# A Nanobody on a Phosphatase/Isomerase: Mutation by Mutation

A histidine stands on a helix of the target, just along from two glutamates. What should a binder offer to a spot like that, and to the mixed surface around it? The target is a putative bifunctional phosphatase/peptidyl-prolyl cis-trans isomerase from Eubacteriales, and the binder is a nanobody. Every verdict on binding here comes from a computed estimate of the interface, and the structures are modelled too; nothing was measured.

Target sequence: MKRKALFFDIDGTLLVDASKELPKSAAAAITEARRAGHLIFINSGRTRCLMKDVEGKVPVDGYLCGCGTYIEAEGKALLHRKISAKRRMELQRAILACRLDGILEGPKVCTVQVGVSHMEEIEHVKNVVYKNQGLASADWNTEEVDFDKFCVLADENSDAESFLKILAPDMTAIDRGHGLYECVPTGYDKATAMEVILKHYGVAREDSYAFGDSMNDLAMIRYAGNSIIMEKHAKGLEPYATFITKDVEDDGIAWAFEKLHII

Starting binder sequence: QVKLQQSGGGLVQPGGSLRLSCAASESIENSFVNGWYRQAPGNQRELVATIRRDDRTKYADSVKGRFTISRDNAKNTVYLQMNNLEPGDTAVYYCNLAGLGIGPGLRDYWGQGTQVTVSS

In silico complex, binder last:
Amino acid sequence: MKRKALFFDIDGTLLVDASKELPKSAAAAITEARRAGHLIFINSGRTRCLMKDVEGKVPVDGYLCGCGTYIEAEGKALLHRKISAKRRMELQRAILACRLDGILEGPKVCTVQVGVSHMEEIEHVKNVVYKNQGLASADWNTEEVDFDKFCVLADENSDAESFLKILAPDMTAIDRGHGLYECVPTGYDKATAMEVILKHYGVAREDSYAFGDSMNDLAMIRYAGNSIIMEKHAKGLEPYATFITKDVEDDGIAWAFEKLHII
Amino acid sequence: QVKLQQSGGGLVQPGGSLRLSCAASESIENSFVNGWYRQAPGNQRELVATIRRDDRTKYADSVKGRFTISRDNAKNTVYLQMNNLEPGDTAVYYCNLAGLGIGPGLRDYWGQGTQVTVSS
């Protein structure tokens, strides 16, 4: 049996969104696949520091973080795309000047602008969504922040058009809808992360398996040799899926592993 | 995974009213935005209305003044009150919940769809 490489998004694919629980069936299937010699990776938009709350829940061979900007296998960094200090300061100031707000996502900590945001949604993210993650704060006009990527929110008072021009050409904004932009170094995505891993382990693309459910998984779903989407998924993924499985709450990971003869 | 269960559609005469409901399997109190979309045969899905966490609303021009989006956080339910219905409102209506999570954890969840038919 050829070695397979399996790549998973986290929320809504591996973990139940609300409870953050890994279904017992998925844990058992992943364990069996690893015993068979297959490789298991998380492939996420989250930066490395945000993986601590999933470590120990999912037995994996590595973490593909920050939309391909940081790649770790067996405890060793294979790739870490750094934004220069000068460029980070430019981006920090541009966010404020264009009246956006958001989160700077670093390898060791995520950082917010000091004070109370002019956007209620950002205050909710800071105080509720990130409650247990540990956020740093800094004055983005004057303090250098170490980050690999970031997310910003625009509202009716924001100058998103000017901000998006400032990002080009070295940064790409992924329009997540509702004024949310996920901003990553150009040329990096979940598919480029998979490519690095497959080359590193000598695994053919046809033996790769990607699991996802939302449009931020599009790059890896298009790229993988075998593309698995959850029962409830973004419609735009369907043209590229080779298999549709059950939802995470309905043992969809284990069911797919059985039907695809991974285990 | 958040599950969205829709109800309240059907057949109605021009000038009539319908109230669509969308019940979520989990709390909607923390959702970033809730919305209603519709799709008529042969057309692309279009935005009808949205409501944000702070109750700011937005409506398509074609429904302003006739439709009202609202929510009841205690019942985890979003509503679309549709008044003065016209044959052009005939479509399948979809509710949407978008949530913000850790990192870029935006999740879009969609209901199963509810048929609204306004007789001509």

Residues are numbered straight along each chain, not by an antibody scheme. The histidine is the target's H124, and its neighbors are E120 and E121. In the starting model, the binder's CDR2 arginines R52, R53 and R56 face this acidic helix. CDR1 supplies F32, which lies against the target's L153 and H178. CDR3 reaches across with I102, G103, P104, L106 and R107, the last pairing with the target's D213. Each candidate below alters the running best, which is replaced only when a candidate is predicted to do better.

## N30S

Will N30S, in CDR1, let the binder engage the target more strongly?

Result: No, about as strongly, by prediction. The running best remains the starting design. N30 rests against the target's H124, and the shorter S30 only grazes it. The salt bridge from the binder's R56 to E121 also drops out. Perhaps the asparagine's contact was worth little to begin with.

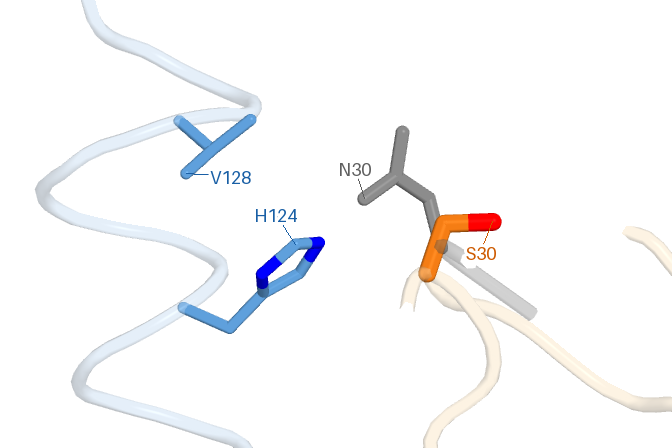
N30S, with the old side chain in gray, the new one in orange and the target's H124 and V128 in blue. Each close-up shows one of several predicted models, with close polar atoms joined by dashes; only those that persist from model to model count as bonds in the text.

## I102L

What is the net effect on binding when the running best is altered to give the I102L variant, in CDR3?

Result: A net gain in predicted binding, so I102L joins the running best. I102 nestles among the target's R46, L50, V129, Y130 and Q133. L102 keeps all of these except L50. Both side chains are greasy and equal in size, so the likely difference is shape: leucine branches farther out and may settle better here.

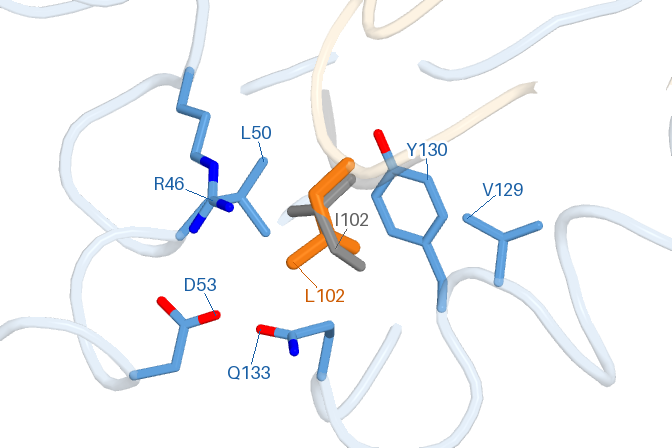
I102L beside the target's R46, L50, V129, Y130 and Q133.

## R53Y

If you can, please tell me: with the R53Y variant, in CDR2, does the binder become less sticky toward the target?

Result: Yes, less sticky, the model predicts, and the mutation is dropped. R53 forms a salt bridge with the target's E120 and both hydrogen-bonds and leans on H124. Y53 still touches H124 and E121, and its side chain hydrogen-bonds to the backbone of E120 and E121. What it cannot offer is positive charge, a plausible reason for the loss beside two glutamates. Elsewhere, R56 also loses its salt bridge with E156.

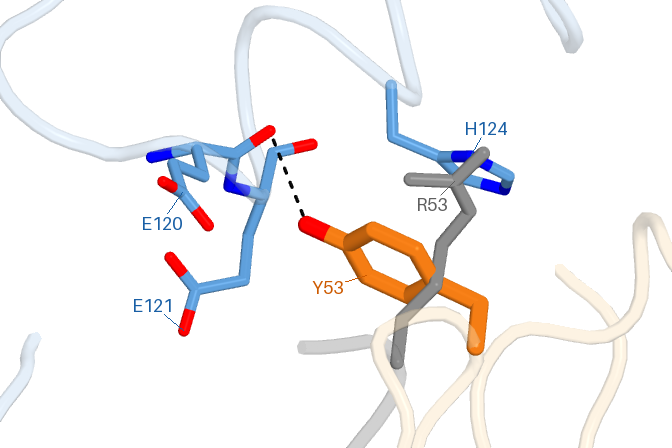
R53Y beside the target's E120, E121 and H124.

## L102F

Might the L102F variant, back in CDR3, be expected to bind the target more poorly?

Result: Yes, poorer binding is expected, and L102 stays. The leucine touches the target's R46, V129, Y130 and Q133; F102 keeps only Q133 and picks up L50. Next door, G103 loses its backbone hydrogen bond to Y130. The ring is greasy too, so its greater bulk is the likelier problem.

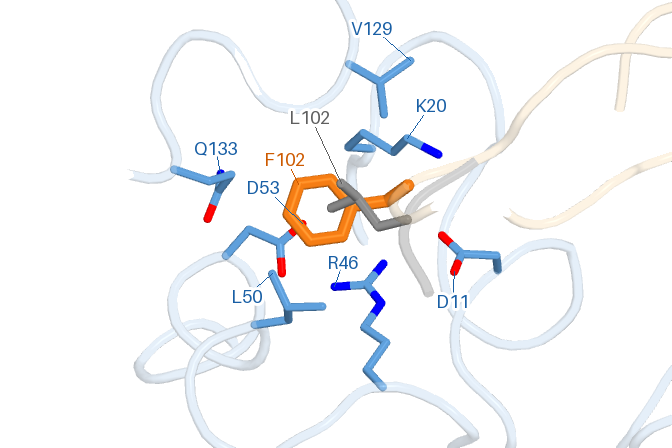
L102F beside the target's R46, L50, V129 and Q133.

## R107S

Gain, loss or no change from R107S, near the end of CDR3?

Result: No change in predicted binding, and the running best keeps its arginine. That is a surprise, because R107 makes salt bridges with the target's D17 and D213, and its side chain hydrogen-bonds to the backbone of D11. S107 holds none of this. The contacts do not explain why so visible a loss costs so little.

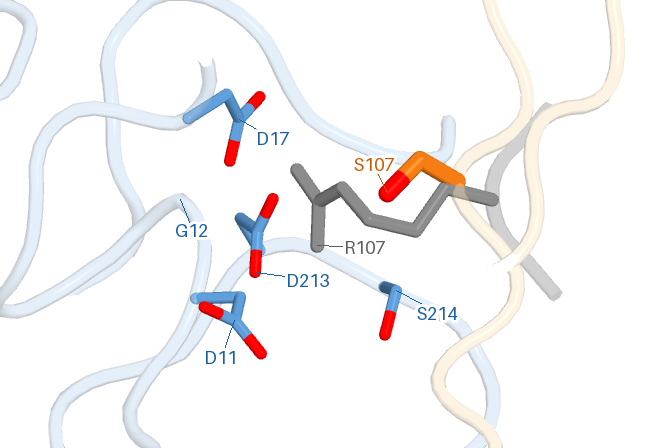
R107S beside the target's D11, D17 and D213.

## F32S

Will F32S, in CDR1, let the binder engage the target more strongly?

Result: No, less strongly, according to the prediction, and F32 is kept. The phenylalanine covers the target's E121, L153 and H178, while S32 reaches only E121. The binder's A98 moves against H178, but that does not rescue the candidate. A small polar side chain probably cannot replace the greasy surface an aromatic ring lays over L153 and H178.

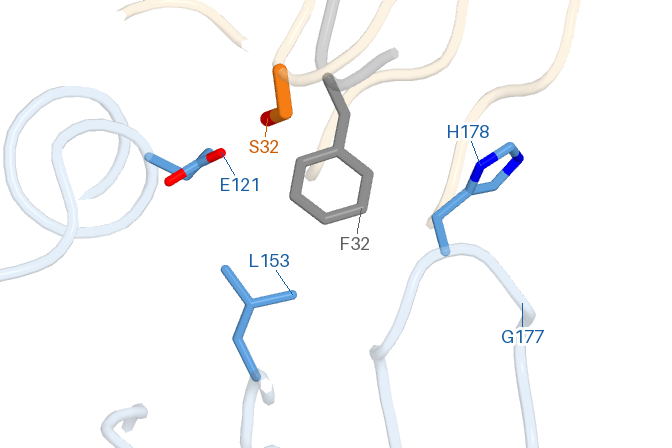
F32S beside the target's E121, L153 and H178.

## G103I

What is the net effect on binding when the running best is altered to give the G103I variant, in CDR3?

Result: A net loss in predicted binding, so the glycine remains. G103 gives the target's Y130 a backbone hydrogen bond. I103 loses it and makes only glancing contact with L50, E105, V129 and Y130. Neighboring L102 comes away from R46 and V129. The likely culprit is bulk, crowding a place where glycine had no side chain at all.

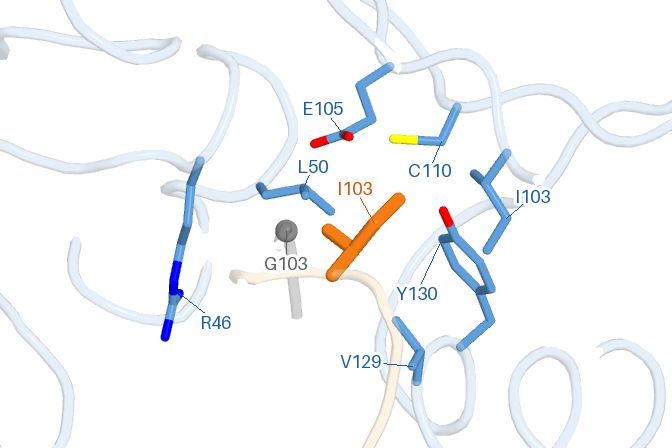
G103I beside the target's R46, L50, E105, V129 and Y130.

## G103T

Would a smaller, more polar side chain fare differently? If you can, please tell me: with the G103T variant, does the binder become less sticky toward the target?

Result: Yes, less sticky, by prediction, and G103 survives again. T103 also loses the backbone hydrogen bond to the target's Y130, and it merely brushes V129 and Y130. L102 gives up V129, and P104 gives up E182. Threonine brings a hydroxyl, but no hydrogen bond from it appears in the model; its branched shape may still be too bulky.

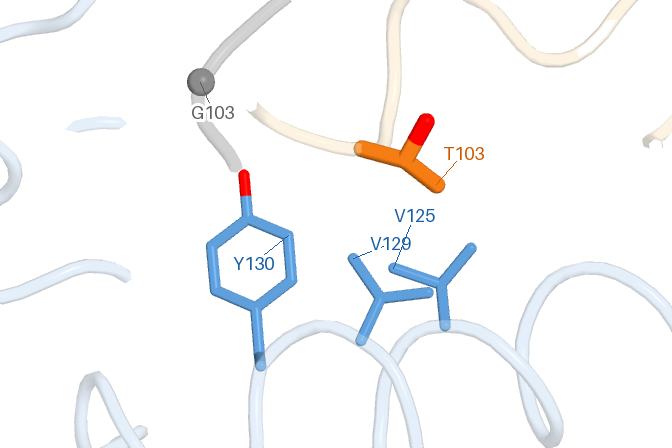
G103T, with the old binder laid onto the new pose, beside the target's V125, V129 and Y130.

## G103S

Might the G103S variant be expected to bind the target more poorly?

Result: No; it should bind better, and S103 enters the running best. The backbone hydrogen bond to the target's Y130 stays, and another forms to K149. The serine side chain hydrogen-bonds to E105, K149 and the backbone of G45, and it rests against R46. Here the hydroxyl is put to use, probably because serine is small enough to fit.

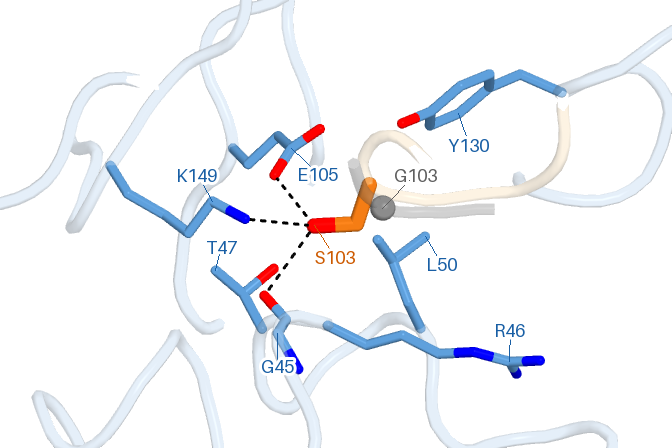
G103S beside the target's G45, R46, E105, Y130 and K149.

## S103Y

Tyrosine carries a hydroxyl as well. Gain, loss or no change from S103Y?

Result: Loss, and a large one by prediction; S103 stays. Y103 keeps contact with the target's R46 but none of the serine's hydrogen bonds. Around it, L102 leaves R46, P104 leaves C151 and R52 leaves H178. Size again looks like the trouble.

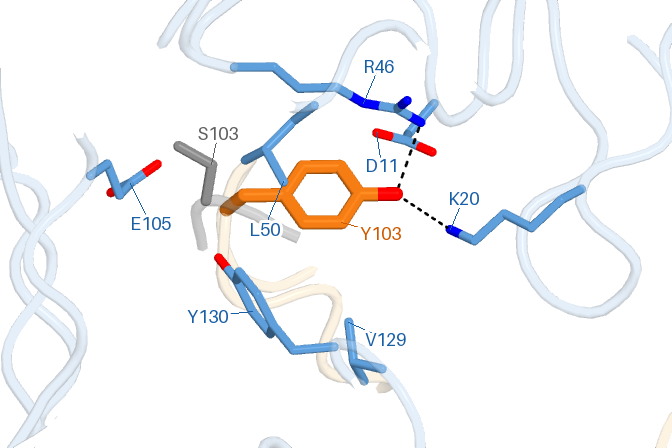
S103Y beside the target's R46, L50, E105, V129 and Y130.

## R52Y

Will R52Y, in CDR2, let the binder engage the target more strongly?

Result: No, far less strongly in the prediction, so R52 is retained. The arginine forms a salt bridge with the target's E121, lies against H178 and hydrogen-bonds through its side chain to the H178 backbone. Y52 only leans on E121. The whole pose shifts, which blurs the accounting, but losing a positive charge beside a glutamate is a reasonable part of the explanation.

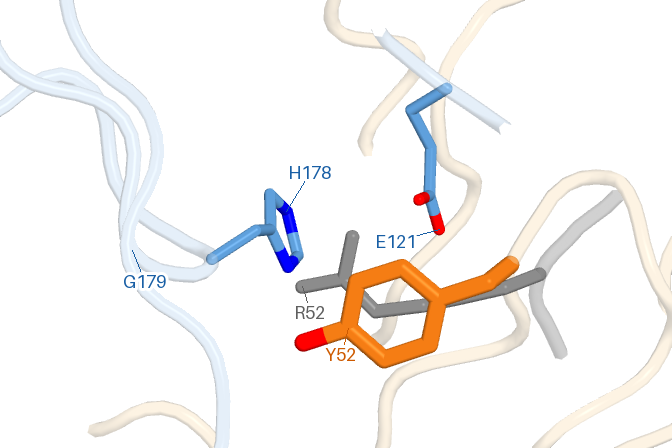
R52Y beside the target's E121 and H178.

## R107F

Serine at 107 made no difference earlier. What is the net effect on binding when the running best is altered to give the R107F variant?

Result: A large net loss in predicted binding, and R107 holds its place. F107 has no lasting contact with the target, and the salt bridges to D17 and D213 disappear. R52 also loses its hold on H178. Since uncharged serine was tolerated, though on an earlier background, missing charge may not be the whole story; a greasy ring is also a poor match for aspartates.

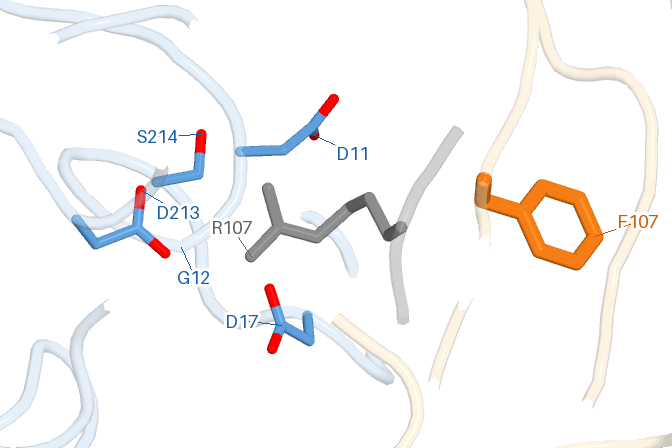
R107F beside the target's D11, D17 and D213.

## L106Y

If you can, please tell me: with the L106Y variant, in CDR3, does the binder become less sticky toward the target?

Result: Yes, less sticky, the model predicts, and L106 remains. Yet Y106 touches more than before: L106 meets only the target's R176, whereas the tyrosine adds H178 and L180. Meanwhile R52 loses H178 and P104 loses L180. Perhaps the larger ring takes space its neighbors were using.

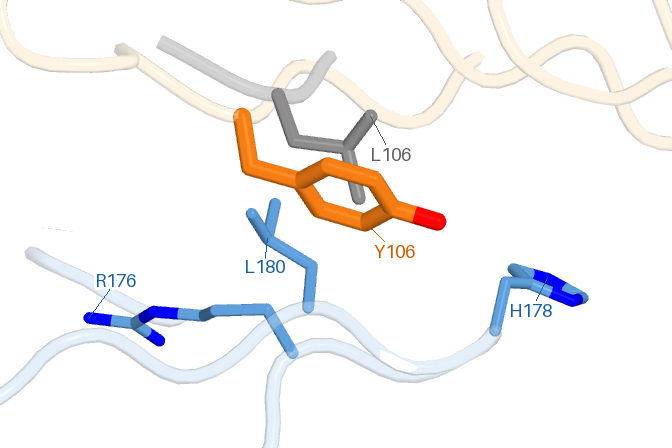
L106Y beside the target's R176, H178 and L180.

## S31I/P104A

Two mutations arrive together, one in CDR1 and one in CDR3. Might the S31I/P104A variant be expected to bind the target more poorly?

Result: No; it should bind better, and both mutations enter the running best. S31 has no steady contact, and I31 just skims the target's H124. A104 touches the same C151, L180 and E182 as P104 did. E29 gains a backbone hydrogen bond to H124, but R53 loses its salt bridge with E120. The contacts do not explain the gain, and nothing here separates the two mutations' shares.

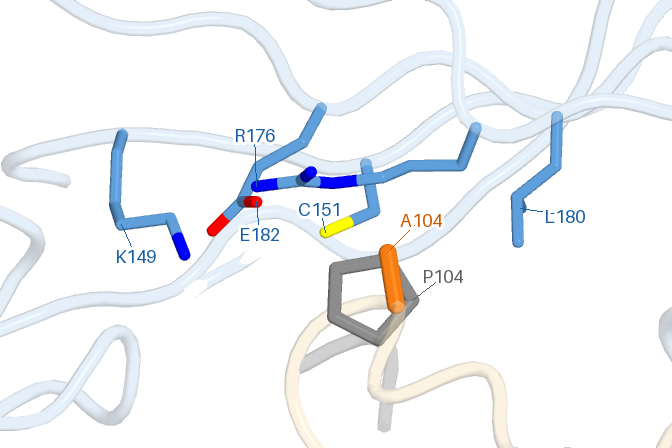
The P104A half of S31I/P104A, beside the target's C151, R176, L180 and E182.

## R107F Once More

The background has changed, so the question returns. Gain, loss or no change from R107F?

Result: Loss of predicted binding, so the arginine stays. This time F107 does rest against the target's D11 and D17, but the salt bridges to D17 and D213 are gone, and R56 loses its own with E121. S103 and A104 gain hydrogen bonds without making up the difference. A greasy ring still seems ill-suited to acidic company.

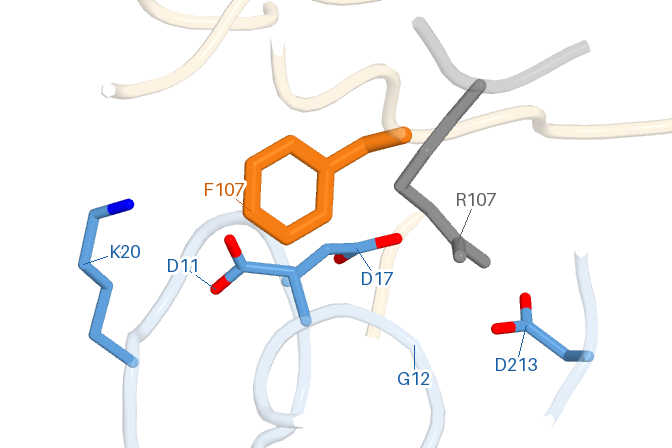
R107F on the later background, beside the target's D11, D17 and D213.

## The Overall Best

The last running best is the overall best: the starting design with S31I, I102L, G103S and P104A. It is predicted to bind far better than the start.

Final binder sequence: QVKLQQSGGGLVQPGGSLRLSCAASESIENIFVNGWYRQAPGNQRELVATIRRDDRTKYADSVKGRFTISRDNAKNTVYLQMNNLEPGDTAVYYCNLAGLGLSAGLRDYWGQGTQVTVSS

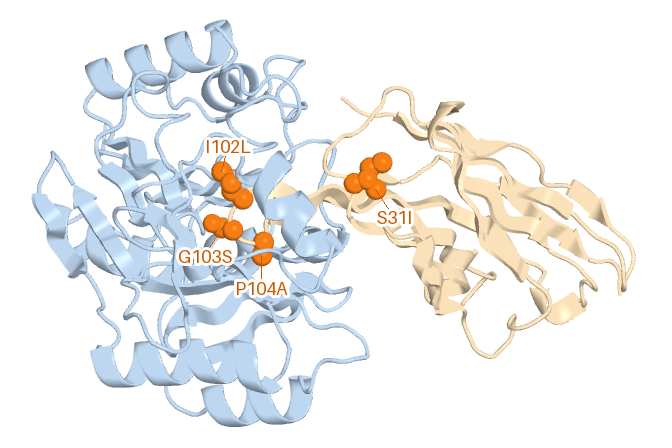
The whole final complex, with the target in pale blue, the binder in pale orange and the side chains that differ from the start as orange spheres.

## What This Target Wants From a Binder

Facing the acidic helix, the predictions favor arginine at binder positions 52 and 53, where tyrosine did worse both times. R56 also pairs with the target's E121 and E156, though it was never varied. At position 32, they favor a broad aromatic side chain over L153 and H178 rather than a small polar one.

In CDR3, position 102 wants a greasy side chain of the right shape: leucine is preferred to both isoleucine and phenylalanine. Position 103 wants something small that can hydrogen-bond. Serine beats glycine, while isoleucine, threonine and tyrosine all fall short, so a hydroxyl alone is not enough. At 106, leucine is preferred to tyrosine, even though tyrosine touches more of the target.

At 107, near D17 and D213, phenylalanine is best avoided. Arginine is the safe choice, but serine's tie on an early background leaves the value of its salt bridges in doubt. Position 30 tolerates asparagine or serine. Isoleucine at 31 and alanine at 104 are favored only as a pair.

The broader lesson is to match charge at the acidic patches, keep side chains small where CDR3 is crowded, and judge a mutation by what its neighbors lose as well as by what it touches.